The target is an HTH LytTR-type domain-containing protein from Spirosomataceae.

Target sequence: MKSMETIKLGGRMVAQPHDLIALKADMNYTTIIFRNGTRKIVATTLKKLEQRLEPFGFYRTHKNAMVNVDDVKGLVRRGNCVSVTLKNKQQFEVSRRRLEALEVLLQK

Starting binder sequence: NNEEDEAEDIKGIIAAILHNAFMKEVRKIRRRYKSKRLQKRHIRKARKHYMRILNRALRYLKEGKYEDLVKLLIEAVRNA

Predicted structure:
């Protein structure tokens, strides 16, 4: 059963968590990437959005990135750098500190 | 709270305008330089530049200096 619960993204903008696939922080604003391909920019910090989205299966992979774990296709390793690849083919960095927990989360 | 939500919406609009200007500059840098190292260097400088503009725009918004805010945003878009 899909969740009908919504969360605030910033200001009057709300969304259902399952509609989001990734979030990127840049210059103290957050780009929200939707499953349908649209993008929205909000002034809300990634830290605040992490608190709202973590219960819905999102994982902060990097100081500037958070992904919906359900949309992760796999990991790409190149030397000491690791990225996640999502089903929409986008890649997001995974910091070393966060890699081990992500690998465990993906095995479940 | 309509005032708090409206202010946050306005901040998002400002951020989107400056993000678009920043991305235009990134595209120019990628066309100008073949070296990835040089591209990264100039993109970092451009990011810092637009971050300063964003912070100033948000300060003008907080202070109610709307004419200064509009002038700043117009100049940022024109120079992109």

Every complex described here is a computed model, and every binding outcome is a prediction rather than a measurement.

Upon A15E in the binder, the complex is predicted to form far less readily. A15, on the binder's first helix, rests against the target's Y29, whereas the glutamate variant cannot be placed on the target with confidence. A likely reason is the cost of stripping water from a carboxylate beside an aromatic ring. The starting design remains the running best.

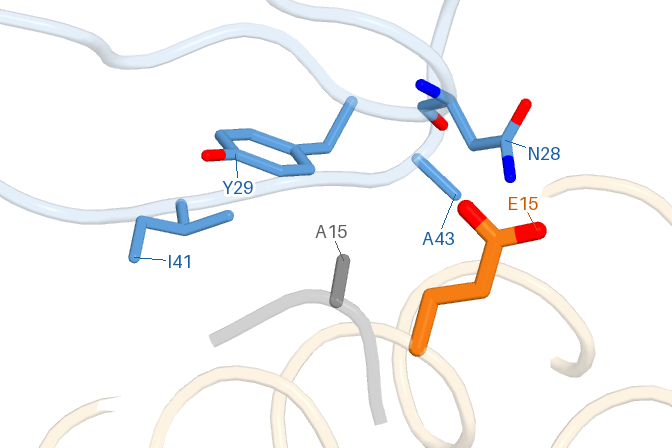
A15E beside target N28, Y29, I41 and A43, with the old side chain in gray, the new one in orange and target residues in blue. Dashes in these pictures mark polar contacts in a single prediction; the text counts only contacts that most of the models share.

Between the running best and the N2Q variant, neither is predicted to be the better binder. The binder's N2 only grazes target R12, and glutamine, the same amide on a longer stem, finds no lasting partner. There seems to be little to lose here, and N2 stays.

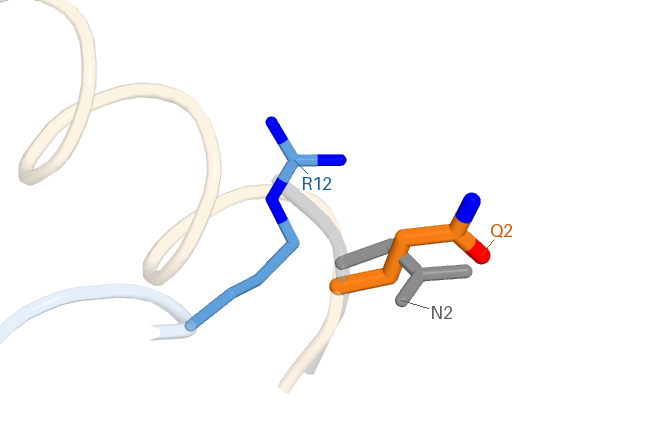
N2Q with target R12.

The I29V substitution is about neutral for predicted affinity. Binder position 29 lies on the first helix, away from the target, and neither isoleucine nor the slightly smaller valine makes a steady contact across the interface. The substitution is not carried forward.

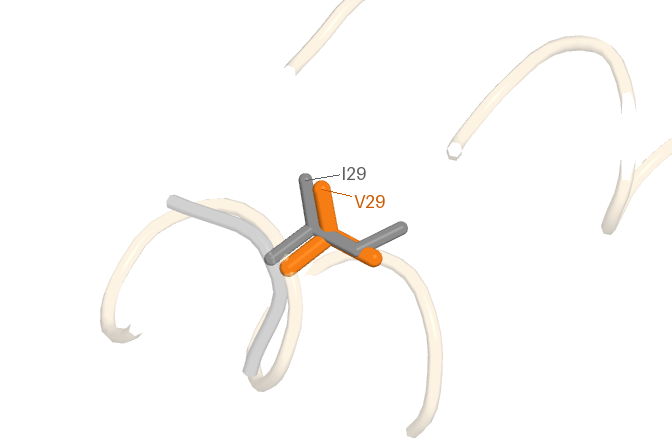
I29V, with no target residue close enough to be drawn.

With R47A, the modeled complex forms less readily. R47, on the binder's second helix, makes a salt bridge with target D26 and lies against target M27. Arginine can do both because its charged tip sits on a long hydrocarbon stem. Alanine has neither the charge nor the reach, which may be why the variant's binding mode becomes uncertain. R47 is retained.

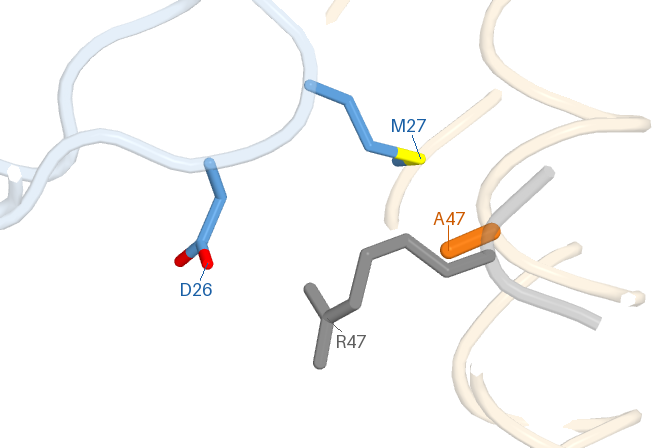
R47A with target D26 and M27.

Of the running best and the A15V variant, the running best is by far the better predicted binder. Alanine's contact with target Y29 gives way to a complex with no reliable arrangement. Valine is uncharged, so charge cannot be the whole story at this position. It branches at the beta carbon, right beside the backbone, a shape that helices accommodate poorly and that may sit awkwardly against Y29.

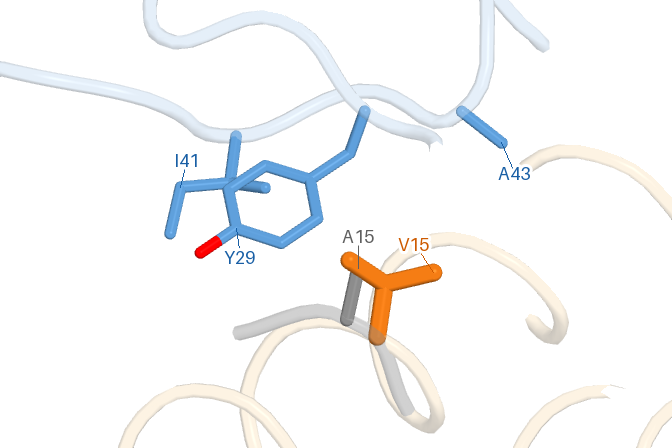
A15V with target Y29, I41 and A43.

The F22L substitution reduces predicted affinity. At this site on the binder's first helix, leucine still touches target M27, as phenylalanine does, but the binder's L54 loses its contact with target Y29. Aromatic rings pair well with methionine's polarizable sulfur, so leucine may be a poorer partner that also shifts the nearby packing. F22 stays.

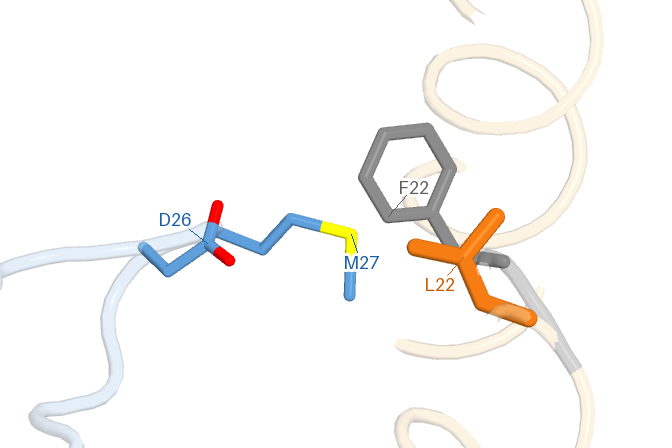
F22L with target D26 and M27.

Upon E8Y, the complex is expected to form far less readily. E8, on the binder's first helix, hydrogen bonds to the backbone of G11 in a target loop, and with tyrosine there the model settles on no trustworthy placement. A carboxylate is a strong hydrogen bond acceptor, and a neutral hydroxyl on a rigid ring probably cannot stand in for it. The variant is dropped.

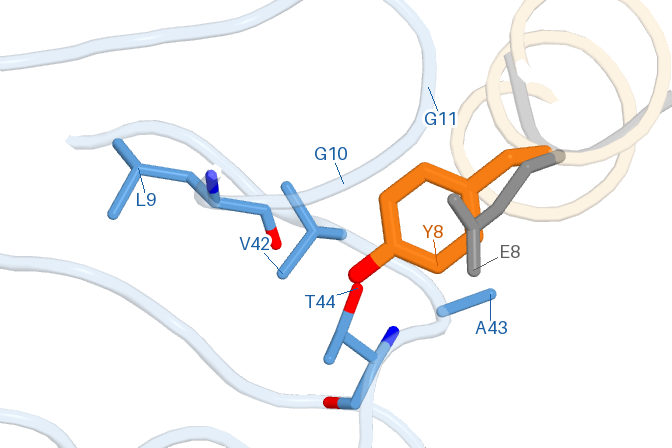
E8Y laid onto the earlier design's pose, with target L9, G10, G11, V42, A43 and T44.

Set against the E8A variant, the running best is predicted to bind far better. Alanine's side chain cannot hydrogen bond to target G11, and the binder's placement is again in doubt. Because alanine is small and comfortable in a helix, this result points to the loss of glutamate, more than to crowding by its replacement, as the likely trouble.

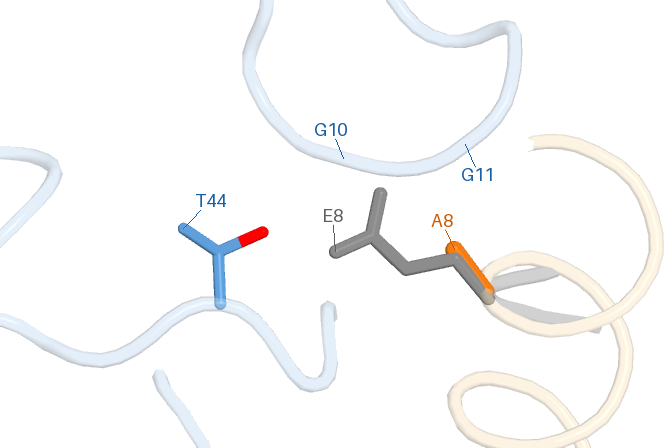
E8A with target G10, G11 and T44.

The L54I substitution enhances predicted affinity. On the binder's second helix, isoleucine touches the same target residues as leucine, M27 and Y29, while the neighboring binder residue N55 gains a hydrogen bond to target N28. The two side chains are isomers, so the benefit plausibly comes from shape, with the moved branch letting the helix settle a little differently. This variant becomes the running best, and I54 is carried forward.

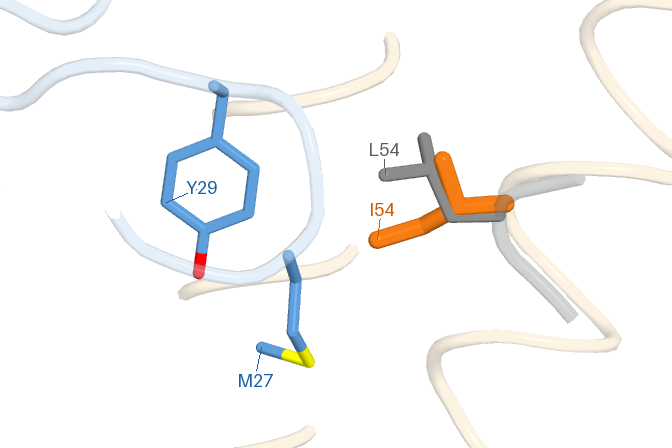
L54I with target M27 and Y29.

When E8L is added to this design, the modeled complex forms far less readily. The binder's E8 bonds to the backbone of target G11, while the leucine variant has no well-defined way of docking. Leucine supplies roughly the bulk of glutamate without its polarity, suggesting that filling the space is not enough. E8 is kept.

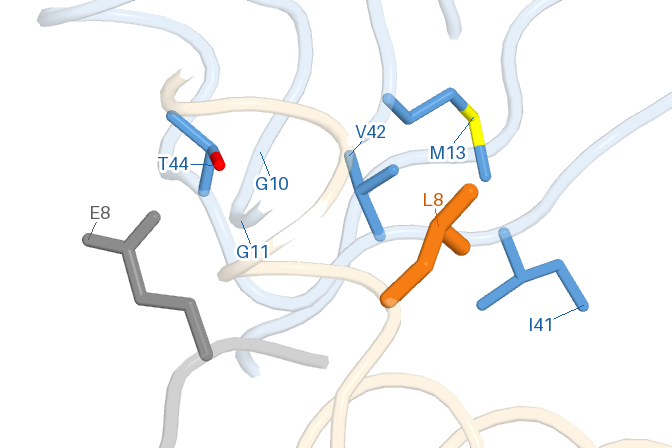
E8L laid onto the earlier design's pose, with target G10, G11, M13, I41, V42 and T44.

Of the running best and the E8Y variant, now both carrying I54, the running best is much the better predicted binder. As before, giving up the glutamate that bonds to target G11 leaves the complex uncertain. The gain on the second helix evidently does not make up for this loss on the first.

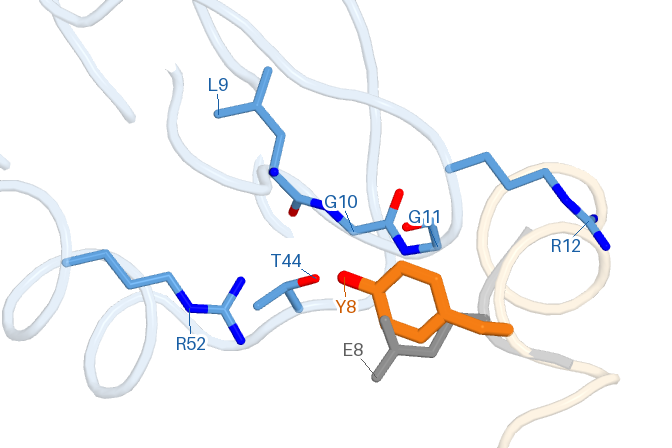
E8Y laid onto the earlier design's pose, with target L9, G10, G11, R12, T44 and R52.

The E8G substitution sharply reduces predicted affinity. Glycine has no side chain to offer the backbone of target G11, and no dependable binding mode emerges. Its flexibility may also loosen the helix, but the missing carboxylate is the simplest explanation shared with tyrosine, alanine and leucine. The running best is unchanged.

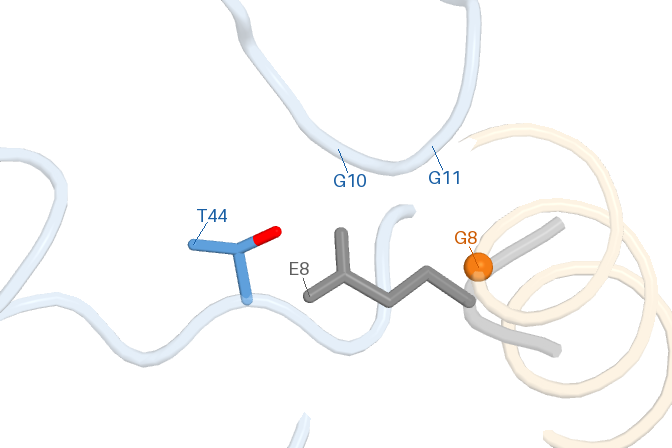
E8G laid onto the earlier design's pose, with target G10, G11 and T44.

Upon G12W, the complex is predicted to form far less readily. G12, on the binder's first helix, lightly brushes target I41, V42 and A43, and the tryptophan variant cannot be confidently positioned. A glycine at an interface often marks a close approach between chains, and the largest side chain probably does not fit the gap. The variant is set aside.

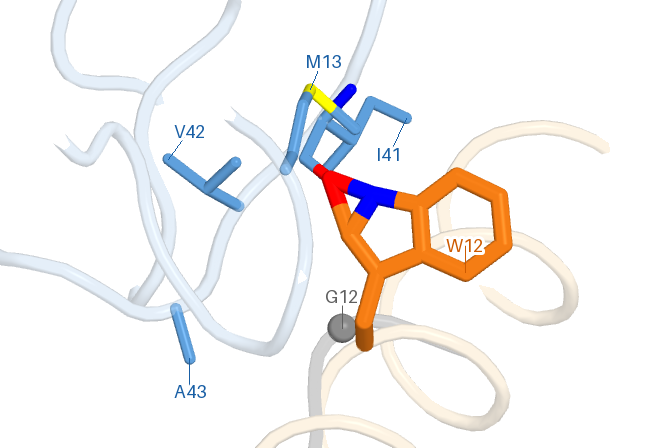
G12W with target M13, I41, V42 and A43.

Between the running best and the A15V variant, this time with I54 present, the prediction strongly favors the running best. Here valine does rest against target Y29, just as alanine does, so the contacts do not explain the loss. Beta branching within the helix remains a possible cause.

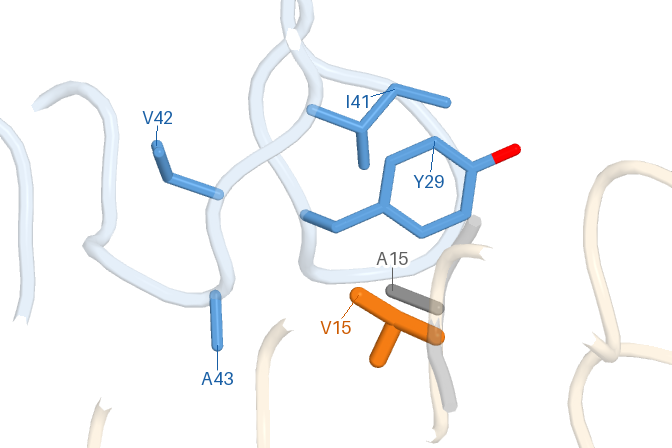
A15V with target Y29, I41, V42 and A43.

The A15Y substitution greatly enhances predicted affinity. Where alanine reaches only target Y29, tyrosine lies against N28, Y29 and A43. Elsewhere, the binder's Y50 gains a contact with target M27, and its N55 loses the hydrogen bond to target N28. Size alone, then, is unlikely to explain the results with glutamate and valine. Tyrosine is uncharged and unbranched at the beta carbon, and its flat ring appears to cover enough surface to outweigh the lost bond. The variant, carrying Y15 and I54, becomes the running best.

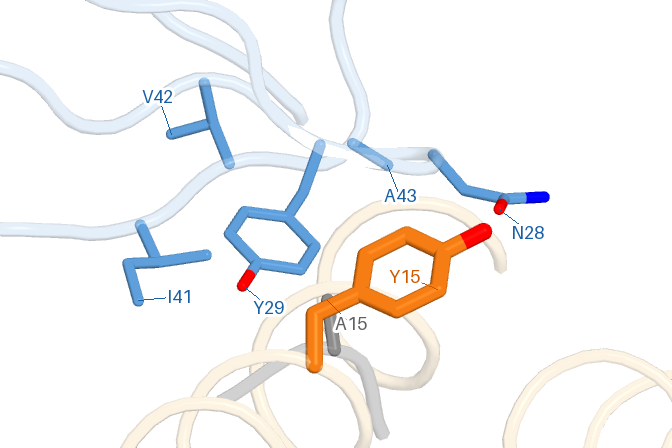
A15Y with target N28, Y29, I41, V42 and A43.

With E6K, the modeled complex forms about as readily. Either side chain at this site on the binder's first helix only skims target R12, although the binder's D9 stops packing against target G11. Reversing a charge near an arginine might be expected to matter, but this position is probably too peripheral. E6 stays.

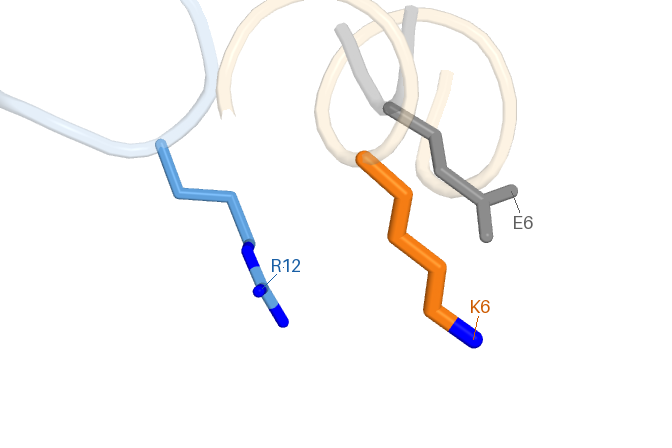
E6K with target R12.

Of the running best and the G12A variant, the better predicted binder is the variant. Glycine makes only glancing contact with target I41, whereas alanine sits against target V42. The binder's D5 also ceases to pack against target R12. A single methyl group seems to fill a space too tight for tryptophan, and alanine's stronger preference for helices may help as well. A12 is kept.

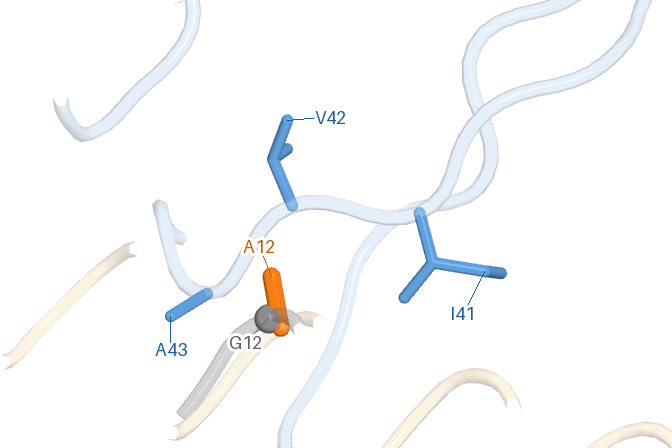
G12A with target I41, V42 and A43.

The best design overall combines G12A, A15Y and L54I. It is predicted to bind far better than the starting design, and its interface is modeled with confidence.

Final binder sequence: NNEEDEAEDIKAIIYAILHNAFMKEVRKIRRRYKSKRLQKRHIRKARKHYMRIINRALRYLKEGKYEDLVKLLIEAVRNA

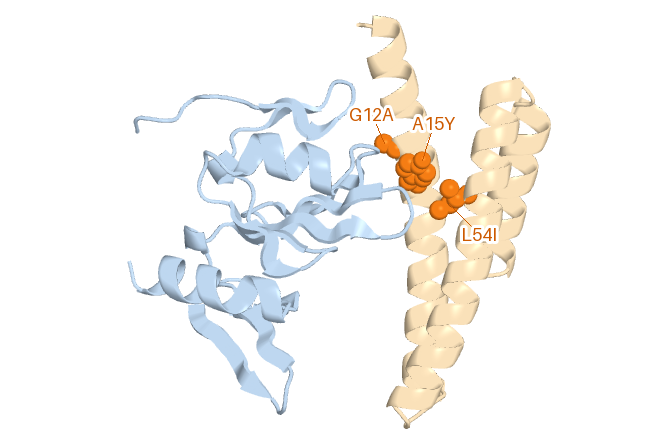
The whole final complex, with the target in pale blue, the binder in pale orange and the side chains that differ from the start as orange spheres.

The predictions favor a binder that meets the target's K8, G11 and R12 with acidic side chains from its first helix. Binder D5 and D9 form salt bridges with target K8 and R12 respectively, though neither is tested by substitution. Binder position 8 calls for glutamate, which hydrogen bonds to the backbone of target G11. Tyrosine, alanine, leucine and glycine there all carry a large predicted cost.

Farther along that helix, the preference is for closely fitted shapes. Binder position 12 does best with a small alanine against target V42, and position 15 with a tyrosine spanning target N28, Y29 and A43. Tryptophan at 12 and glutamate or valine at 15 are the choices to avoid. The binder's A16 and H19, both untested, cover target I41, with H19 also hydrogen bonding to target Y29.

Around target M27, the models favor a largely hydrophobic cluster of binder F22, Y50, M51 and I54, edged by R47 and its salt bridge to target D26. Phenylalanine is preferred to leucine at 22, isoleucine to leucine at 54, and arginine to alanine at 47. The substitutions at binder positions 2, 6 and 29 make little predicted difference, while even a conservative change in this cluster can shift predicted affinity in either direction.